Interviewer: The target is a SUKH-3 domain containing protein, with this sequence: MRFPEQVAAVLREAGWAPGRRDEERARRWGLELSAYASWDGRQHTFFAAAYDALAEFGGLAVKQSGPGAEVARSPFTLDPTRALHTAGTLAEFGRLLGTRLFPLGEEDDGTAYLAIDEGGRVFALDHAGEWYLGASIDEALVTLVTGRRPARVREDGTWAAPAEPAAEAGPAEQAESEASA

The starting minibinder is: GLEPATPEQVADVTPRELAYYRRAYRRYLRRERDPGDPPDVPVTDEEVLRFRAYYRRDPRSQELARYLRAQ

This is the structural model for those sequences.
């Protein structure tokens, strides 16, 4: 099972299904965002991890609210044009991390931005800081949908290792079998 | 419980910028609370402007403001 059933249900309601892929849209987004130049000349650079994430998950809008496992669940939209303006911000954060970052979208109606790096790690950036959401888009989606607390990225580019992703929760039948212990 | 906004805190605020910082302030308040779904907390323009003044020099906030003015 790629996602815990509770996460899969939310993603399906938003329009995701296994095998979902829109490569044309992902390529058009890559071109559109790369053509934007900030006031100081910074530009987004499109790379494979961003393409793969956007081809599968781009266009999803998850309208959620209410309590989560550790924090309230915030709505989010995977549309990188919502973070078009962030070229300078992502360049500086990428310098801290030693990698490039590309926008994935926004959280909380644009008060946080979602981005993916060249290795597939996903982060949220807001006025309170930068937050590690997961080692892949899959893990980040579990974090966002279940309301796990993201790890704050420190000034040296490190963070505390998060707890194992909610994949441990497993499907509903694990509760019947008690296997998860 | 916040003090009134100062003249410097209200300078150069556009309606679009104020709307953005109101949303950002509401996000900040939700993150300071328990993981439950908190009730909507009324916020005043003075609170929002004070929150903006704290982050005004932040390069991320300046980047957004510049983009919004260019639209």

All the structures and changes in binding here come from prediction, not measurement.

What happens when the binder takes Y20E, R27A and P35L together?

Designer: In the binder's first helix, Tyr20 rests on the target's Thr111 and His127, while Arg27 forms salt bridges with its Glu107, Asp108 and Asp126. Pro35, in a binder loop, touches target Glu70. The predicted effect is negative, and the candidate has no reliable pose. Losing the charge pairing is a plausible cause, but any of the substitutions could contribute.

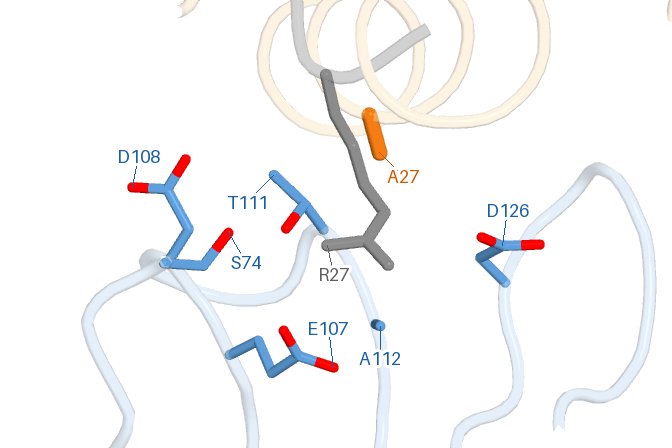
R27A is shown with the old side chain in gray, the new in orange, and target residues including Glu107, Asp108 and Asp126 in blue. Dashes in these pictures mark polar contacts in a single prediction; only those that persist from model to model count as bonds in the text.

Interviewer: What about R60I, in the third helix?

Designer: Arg60 lies against the target's Thr89 and Leu125, pairs with its Glu130, and hydrogen bonds to its backbone at Asp126 and Gly129. The substitution is predicted to be tolerated, with no real gain, so the starting sequence remains the working design. Ile60 meets target Thr89, Tyr113 and Leu125, and its backbone hydrogen bonds to Thr89. Nonpolar packing may make up for the lost polar contacts.

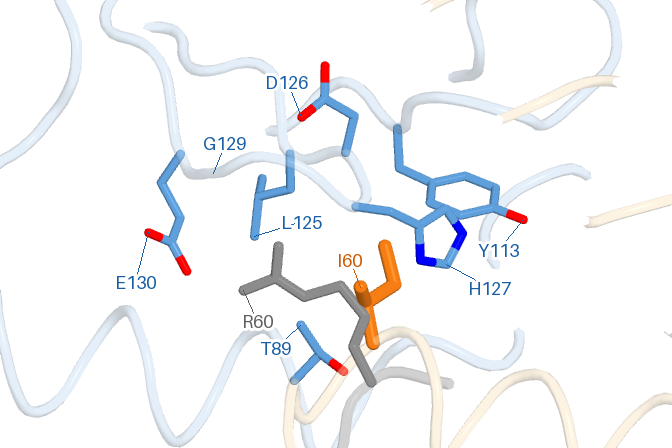
R60I is shown among target residues including Thr89, Tyr113, Leu125 and Glu130.

Interviewer: And Y55S, in the second helix?

Designer: Tyr55 leans on target His127 and hydrogen bonds to its backbone. The predicted effect is neutral, and the working design keeps tyrosine. Serine still touches His127 without that bond, while binder Tyr28 gains contact with target Ala128, and binder Leu64 with target Tyr113. The ring appears dispensable.

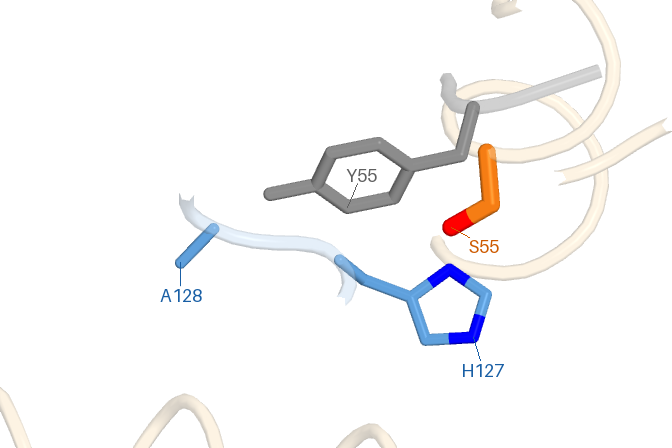
Y55S is shown beside target His127 and Ala128.

Interviewer: How does R60V fare?

Designer: It again removes the arginine that reaches target Thr89, Leu125, Glu130 and the nearby backbone. By the model, this candidate is less likely to bind. Its placement is uncertain, but valine is a carbon smaller than isoleucine and may bury too little surface to repay the loss.

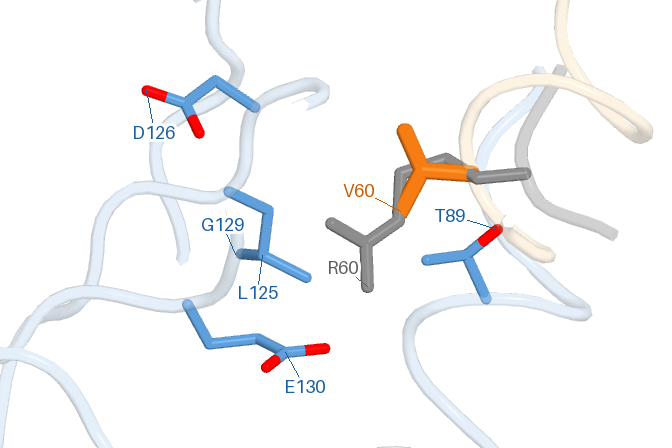
R60V is shown with target residues including Thr89, Leu125 and Glu130.

Interviewer: What comes of combining R23E, R27E and F51Y?

Designer: In the first helix, Arg23 hydrogen bonds to the backbone of target Asp109, and Arg27 pairs with target Glu107, Asp108 and Asp126. Phe51, in the second helix, only grazes target His127. The combination is predicted to be severely damaging, and no dependable pose emerges. Glutamates facing an acidic patch are probably repelled, though the substitutions cannot be judged separately here.

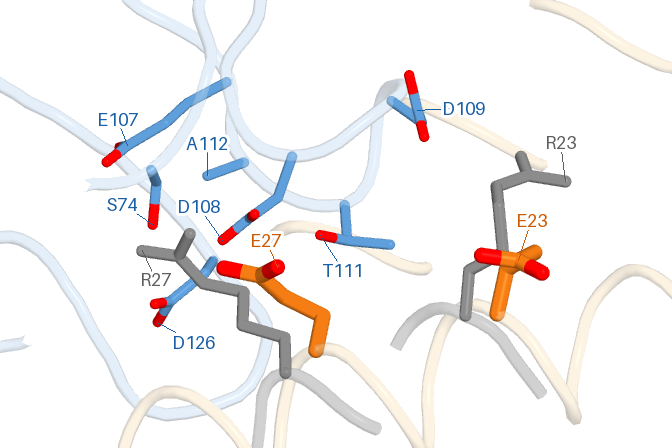
R27E and R23E are laid onto the working design's pose, near target Glu107, Asp108, Asp109 and Asp126.

Interviewer: What does Y67F do?

Designer: Tyr67, in the third helix, contacts the target's Tyr36 and His85. The candidate is expected to bind about as well as the working design, which stays unchanged. Phenylalanine retains only the His85 contact, suggesting that the hydroxyl and the contact with Tyr36 add little.

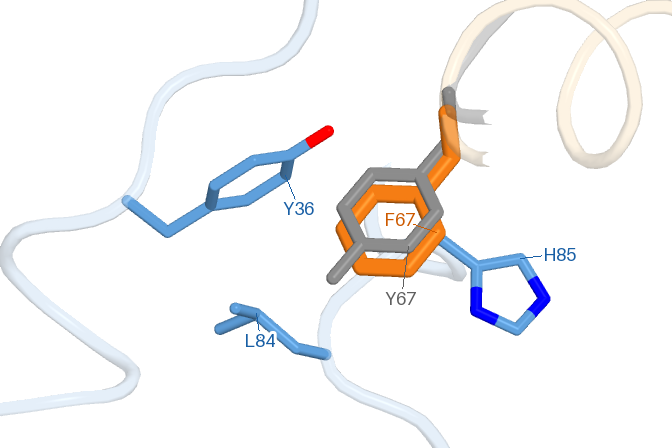
Y67F is shown with target Tyr36, Leu84 and His85.

Interviewer: And R27Y on its own?

Designer: This replaces the arginine that bridges to target Glu107, Asp108 and Asp126 and lies along Thr111. A weaker binder is expected, and the pose is unresolved. Tyrosine offers bulk and a hydroxyl but no positive charge, which is probably what this cluster of carboxylates favors.

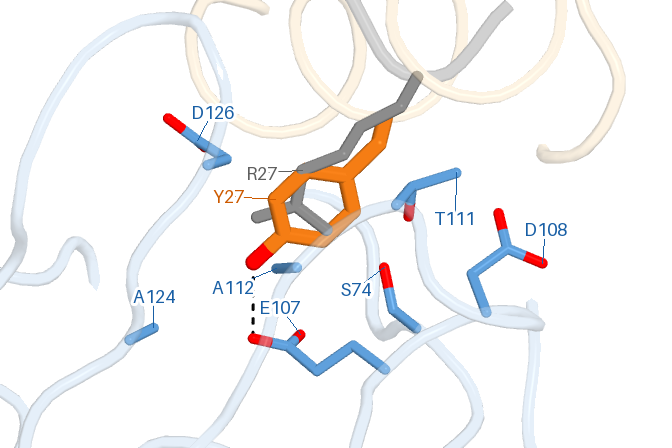
R27Y is shown amid target residues including Glu107, Asp108 and Asp126.

Interviewer: What about R23S, a helical turn away?

Designer: Arg23 sits against target Asp109 and donates a hydrogen bond to its backbone. The substitution has a negative predicted effect. The new contacts cannot be assigned, but serine is likely too short to reach that backbone, and it gives up a positive charge beside an acidic loop.

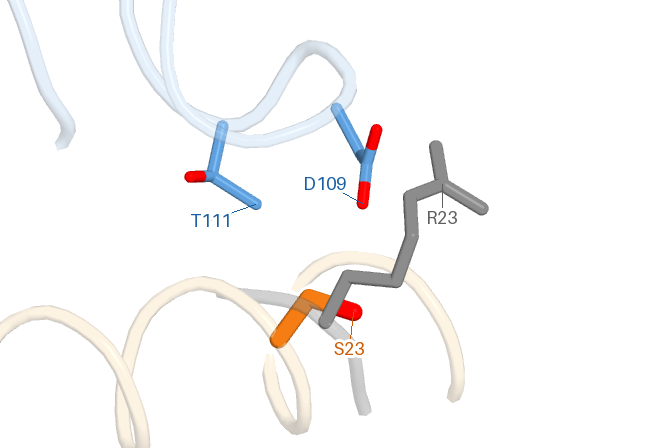
R23S is shown beside target Asp109 and Thr111.

Interviewer: How do D58Y and L64V do as a pair?

Designer: Asp58, in the loop before the third helix, has no lasting contact with the target. Leu64, within that helix, touches target His85. The pair is predicted to be advantageous, and this candidate becomes the working design. Val64 rests on target Tyr113 instead, while Tyr58 finds no consistent partner. Binder Tyr20 gains a hydrogen bond to the backbone of target Gly110, and binder Tyr28 meets target Ala128. The binder may sit more snugly, but neither substitution can take the credit alone.

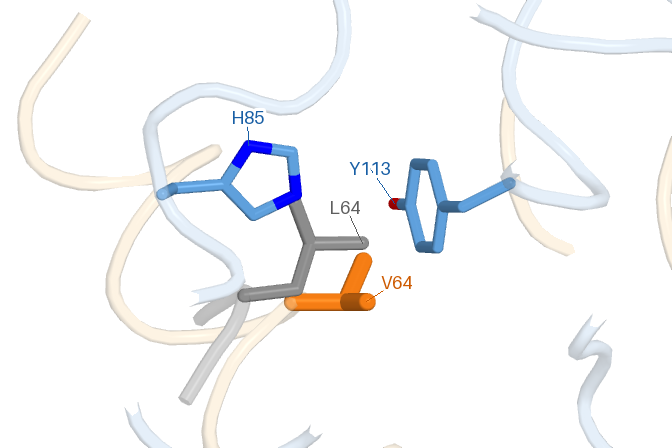
L64V is shown with target His85 and Tyr113.

Interviewer: What follows from Y20N?

Designer: Tyr20 now covers target Thr111 and hydrogen bonds to His127 and the Gly110 backbone. The model makes this candidate far less likely to bind, with no trustworthy placement. Asparagine can form hydrogen bonds, but it probably cannot span those partners or replace the ring's packing surface.

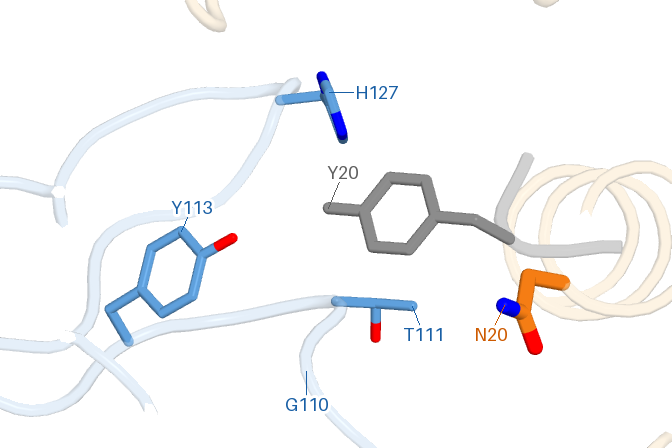
Y20N is laid onto the working design's pose, with target Gly110, Thr111, Tyr113 and His127.

Interviewer: And E63W, in the third helix?

Designer: Glu63 touches target Thr86 and hydrogen bonds to the backbone of Gly88 and Thr89, as well as the Thr89 side chain. The predicted effect is negative. Tryptophan spreads over target His85, Thr89, Tyr113, Leu125 and Asp126 without those bonds. Some contacts appear elsewhere, but binder Arg60 loses its bond to target Gly129, and binder Ser61 its bond to target His127. The bulky ring seems to disturb a polar network that extra packing cannot replace.

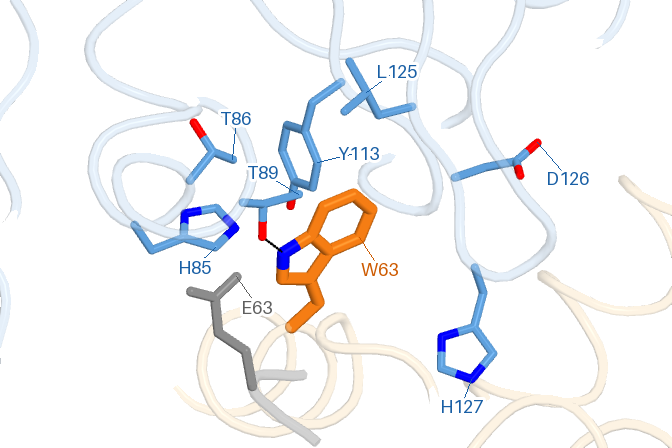
E63W is shown with the old binder laid onto the new pose, near target His85, Thr86, Thr89 and Tyr113.

Interviewer: How does A24L turn out?

Designer: Ala24, in the first helix, sits directly against target Thr111. This candidate is expected to be a much weaker binder, and it settles into no clear pose. There is probably room for little more than a methyl group, so leucine would push the helix and its arginines away from the target.

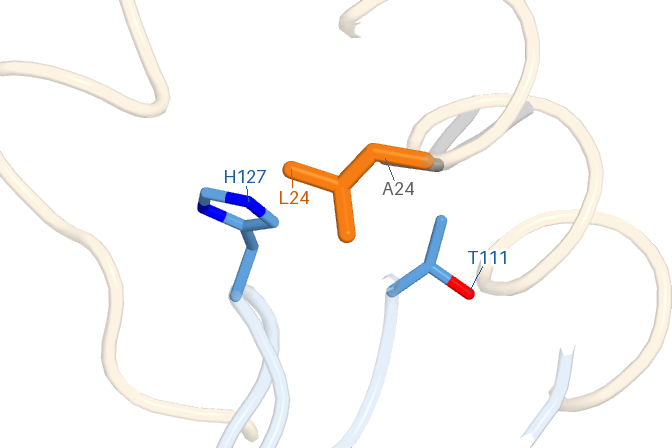
A24L is laid onto the working design's pose, beside target Thr111 and His127.

Interviewer: What does Y55S do now that Tyr58 and Val64 are present?

Designer: Here Tyr55 lies against target His127 and Ala128. The predicted effect is positive, and the working design takes the serine. Ser55 keeps the His127 contact, and binder Tyr58 now reaches that histidine too. Binder Arg30 also meets target Ala72, and the backbone of binder Arg31 bonds to target Arg149. Removing one ring may make room for the other, which would explain why the same substitution is neutral in the starting sequence.

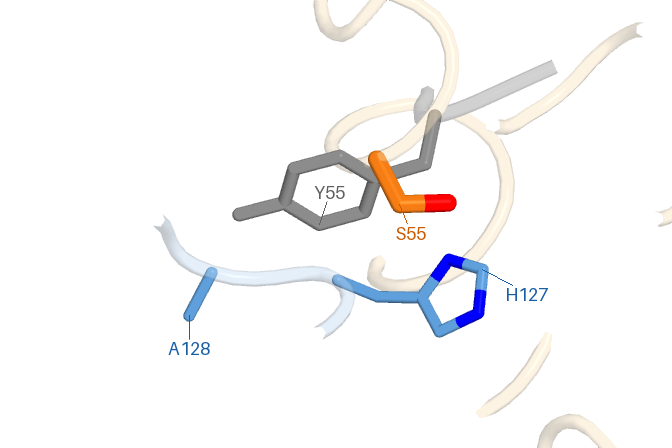
Y55S is shown next to target His127 and Ala128.

Interviewer: And the same exchange in the first helix, Y21S?

Designer: Tyr21 also rests on target His127. Serine here is predicted to be highly damaging, leaving the binder's position undefined. That contact alone hardly explains so large an effect; the ring might also support the binder's own fold.

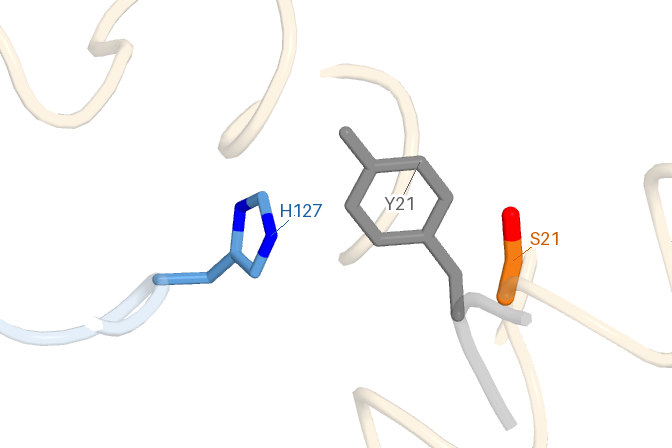
Y21S is laid onto the working design's pose, beside target His127.

Interviewer: What about Y20R?

Designer: Tyr20 fits against target Gly110, Thr111 and His127, with hydrogen bonds to the glycine backbone and the histidine. The predicted effect is strongly negative, with no credible pose. Since asparagine also fares poorly, the site seems to favor tyrosine's flat ring and terminal hydroxyl. Nearby acidic residues do not make a positive charge useful everywhere.

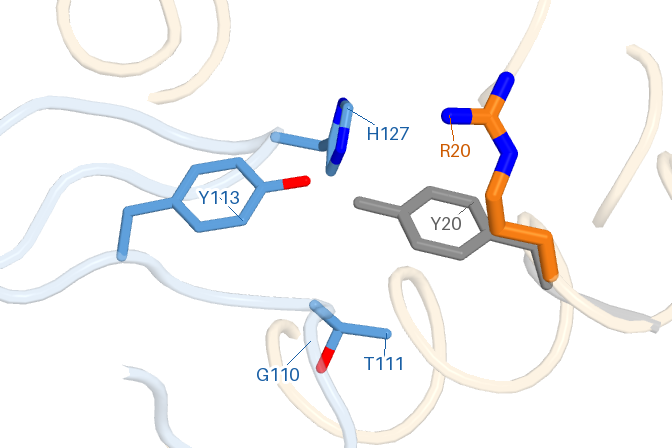
Y20R is laid onto the working design's pose, with target Gly110, Thr111, Tyr113 and His127.

Interviewer: How does R60I behave in the present working design?

Designer: Arg60 still pairs with target Glu130, bonds to the backbone at Asp126 and Gly129, and touches Thr89 and Leu125. The candidate is expected to be a much stronger binder, and it becomes the working design. Ile60 nestles among target Thr86, Thr89, Tyr113, Leu125 and Asp126. Binder Tyr58 gains a hydrogen bond to target Arg152, although binder Tyr21 loses contact with target His127. Isoleucine is merely tolerated in the starting sequence, so the changes at binder positions 55, 58 and 64 probably let it fit this partly nonpolar patch better.

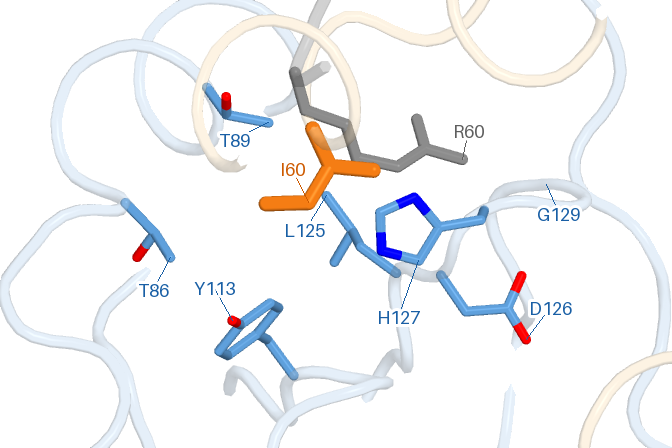
R60I is shown among target residues including Thr86, Thr89, Tyr113 and Leu125.

Interviewer: What happens with D34G, D37V and R52V?

Designer: Asp34 and Asp37 lie in a binder loop and Arg52 in the second helix, none in regular contact with the target. By the model, this candidate is more likely to bind, and all three substitutions carry forward. Gly34 only brushes target Glu70, Val71 and Ala72, Val37 skims Ala72, and Val52 has no stable partner. Binder Tyr20 gains a hydrogen bond to target Tyr113, and binder Arg31 and Pro35 meet target Pro150 and Pro67, respectively. Binder Arg27 loses its bond to target Ser74, and Arg31 lets go of target Val71 and Ala72. Removing negative charge near an acidic surface may help, but the contacts give no clear explanation.

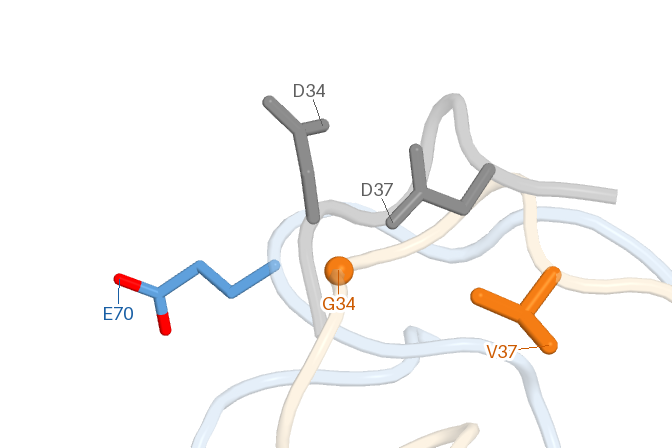
D34G and D37V are shown with target Glu70.

Interviewer: And I60P, R66E and Y67F, all in the third helix?

Designer: Ile60 occupies the patch around target Thr89, Tyr113 and Leu125, Arg66 leans on target Trp39, and Tyr67 on target His85. Together the substitutions are predicted to be very damaging, so the working design stands. Glu66 and Phe67 keep those partners, but Pro60 touches only Thr89. Proline's lost packing and constrained backbone are plausible causes, especially as Y67F alone is tolerated in the starting sequence, but the charge reversal at position 66 may contribute.

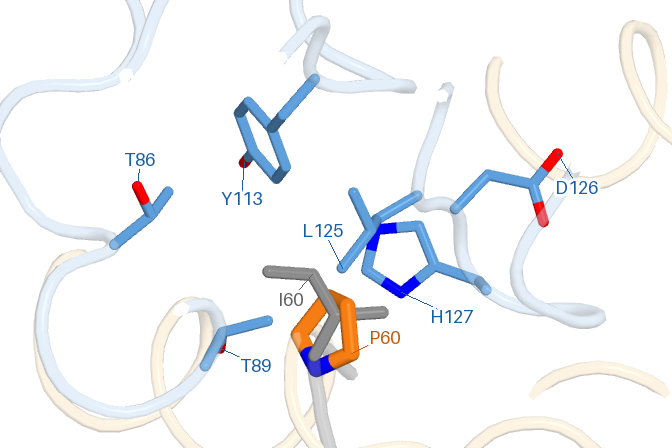
I60P is shown with target residues including Thr89, Tyr113 and Leu125.

Interviewer: Which design ranks highest overall?

Designer: The one carrying D34G, D37V, R52V, Y55S, D58Y, R60I and L64V. It is expected to be a much stronger binder than the start, and its interface is predicted with confidence. Its sequence is: GLEPATPEQVADVTPRELAYYRRAYRRYLRRERGPGVPPDVPVTDEEVLRFVAYSRRYPISQEVARYLRAQ

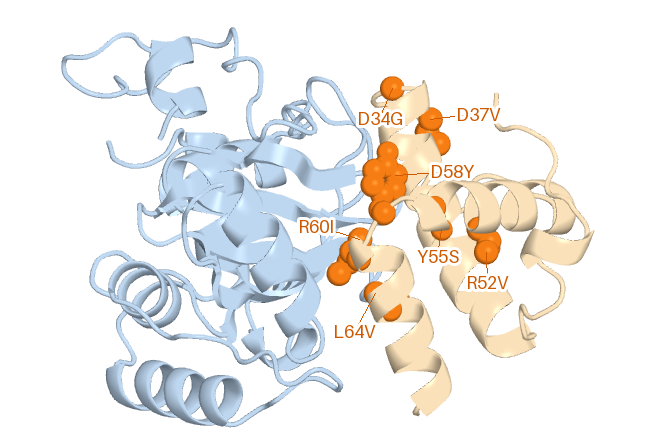
The whole final complex is shown with the target in pale blue, the binder in pale orange, and side chains that differ from the start as orange spheres.

Interviewer: So what does this target want from a binder?

Designer: The predictions favor arginines along the binder's first helix, at 23, 27, 30 and 31, facing the target's acidic Glu107, Asp108, Asp109 and Asp126. The case for 30 and 31 rests on contacts alone. The same helix does best with tyrosines at 20 and 21 and a small alanine at 24, set against the surface formed by target Thr111 and His127.

Further along the binder, they favor a small serine at 55 together with Tyr58 and Val64, all around target His127. In that setting, isoleucine at 60 suits the patch by target Tyr113 and Leu125, while glutamate at 63 hydrogen bonds to target Gly88 and Thr89. At binder position 67, either tyrosine or phenylalanine appears to serve.

They argue against removing or reversing the charges at binder positions 23 and 27, losing the rings at 20 and 21, adding bulk at 24 or 63, and placing valine or probably proline at 60. They also suggest that a neutral substitution deserves another look once its neighbors have changed.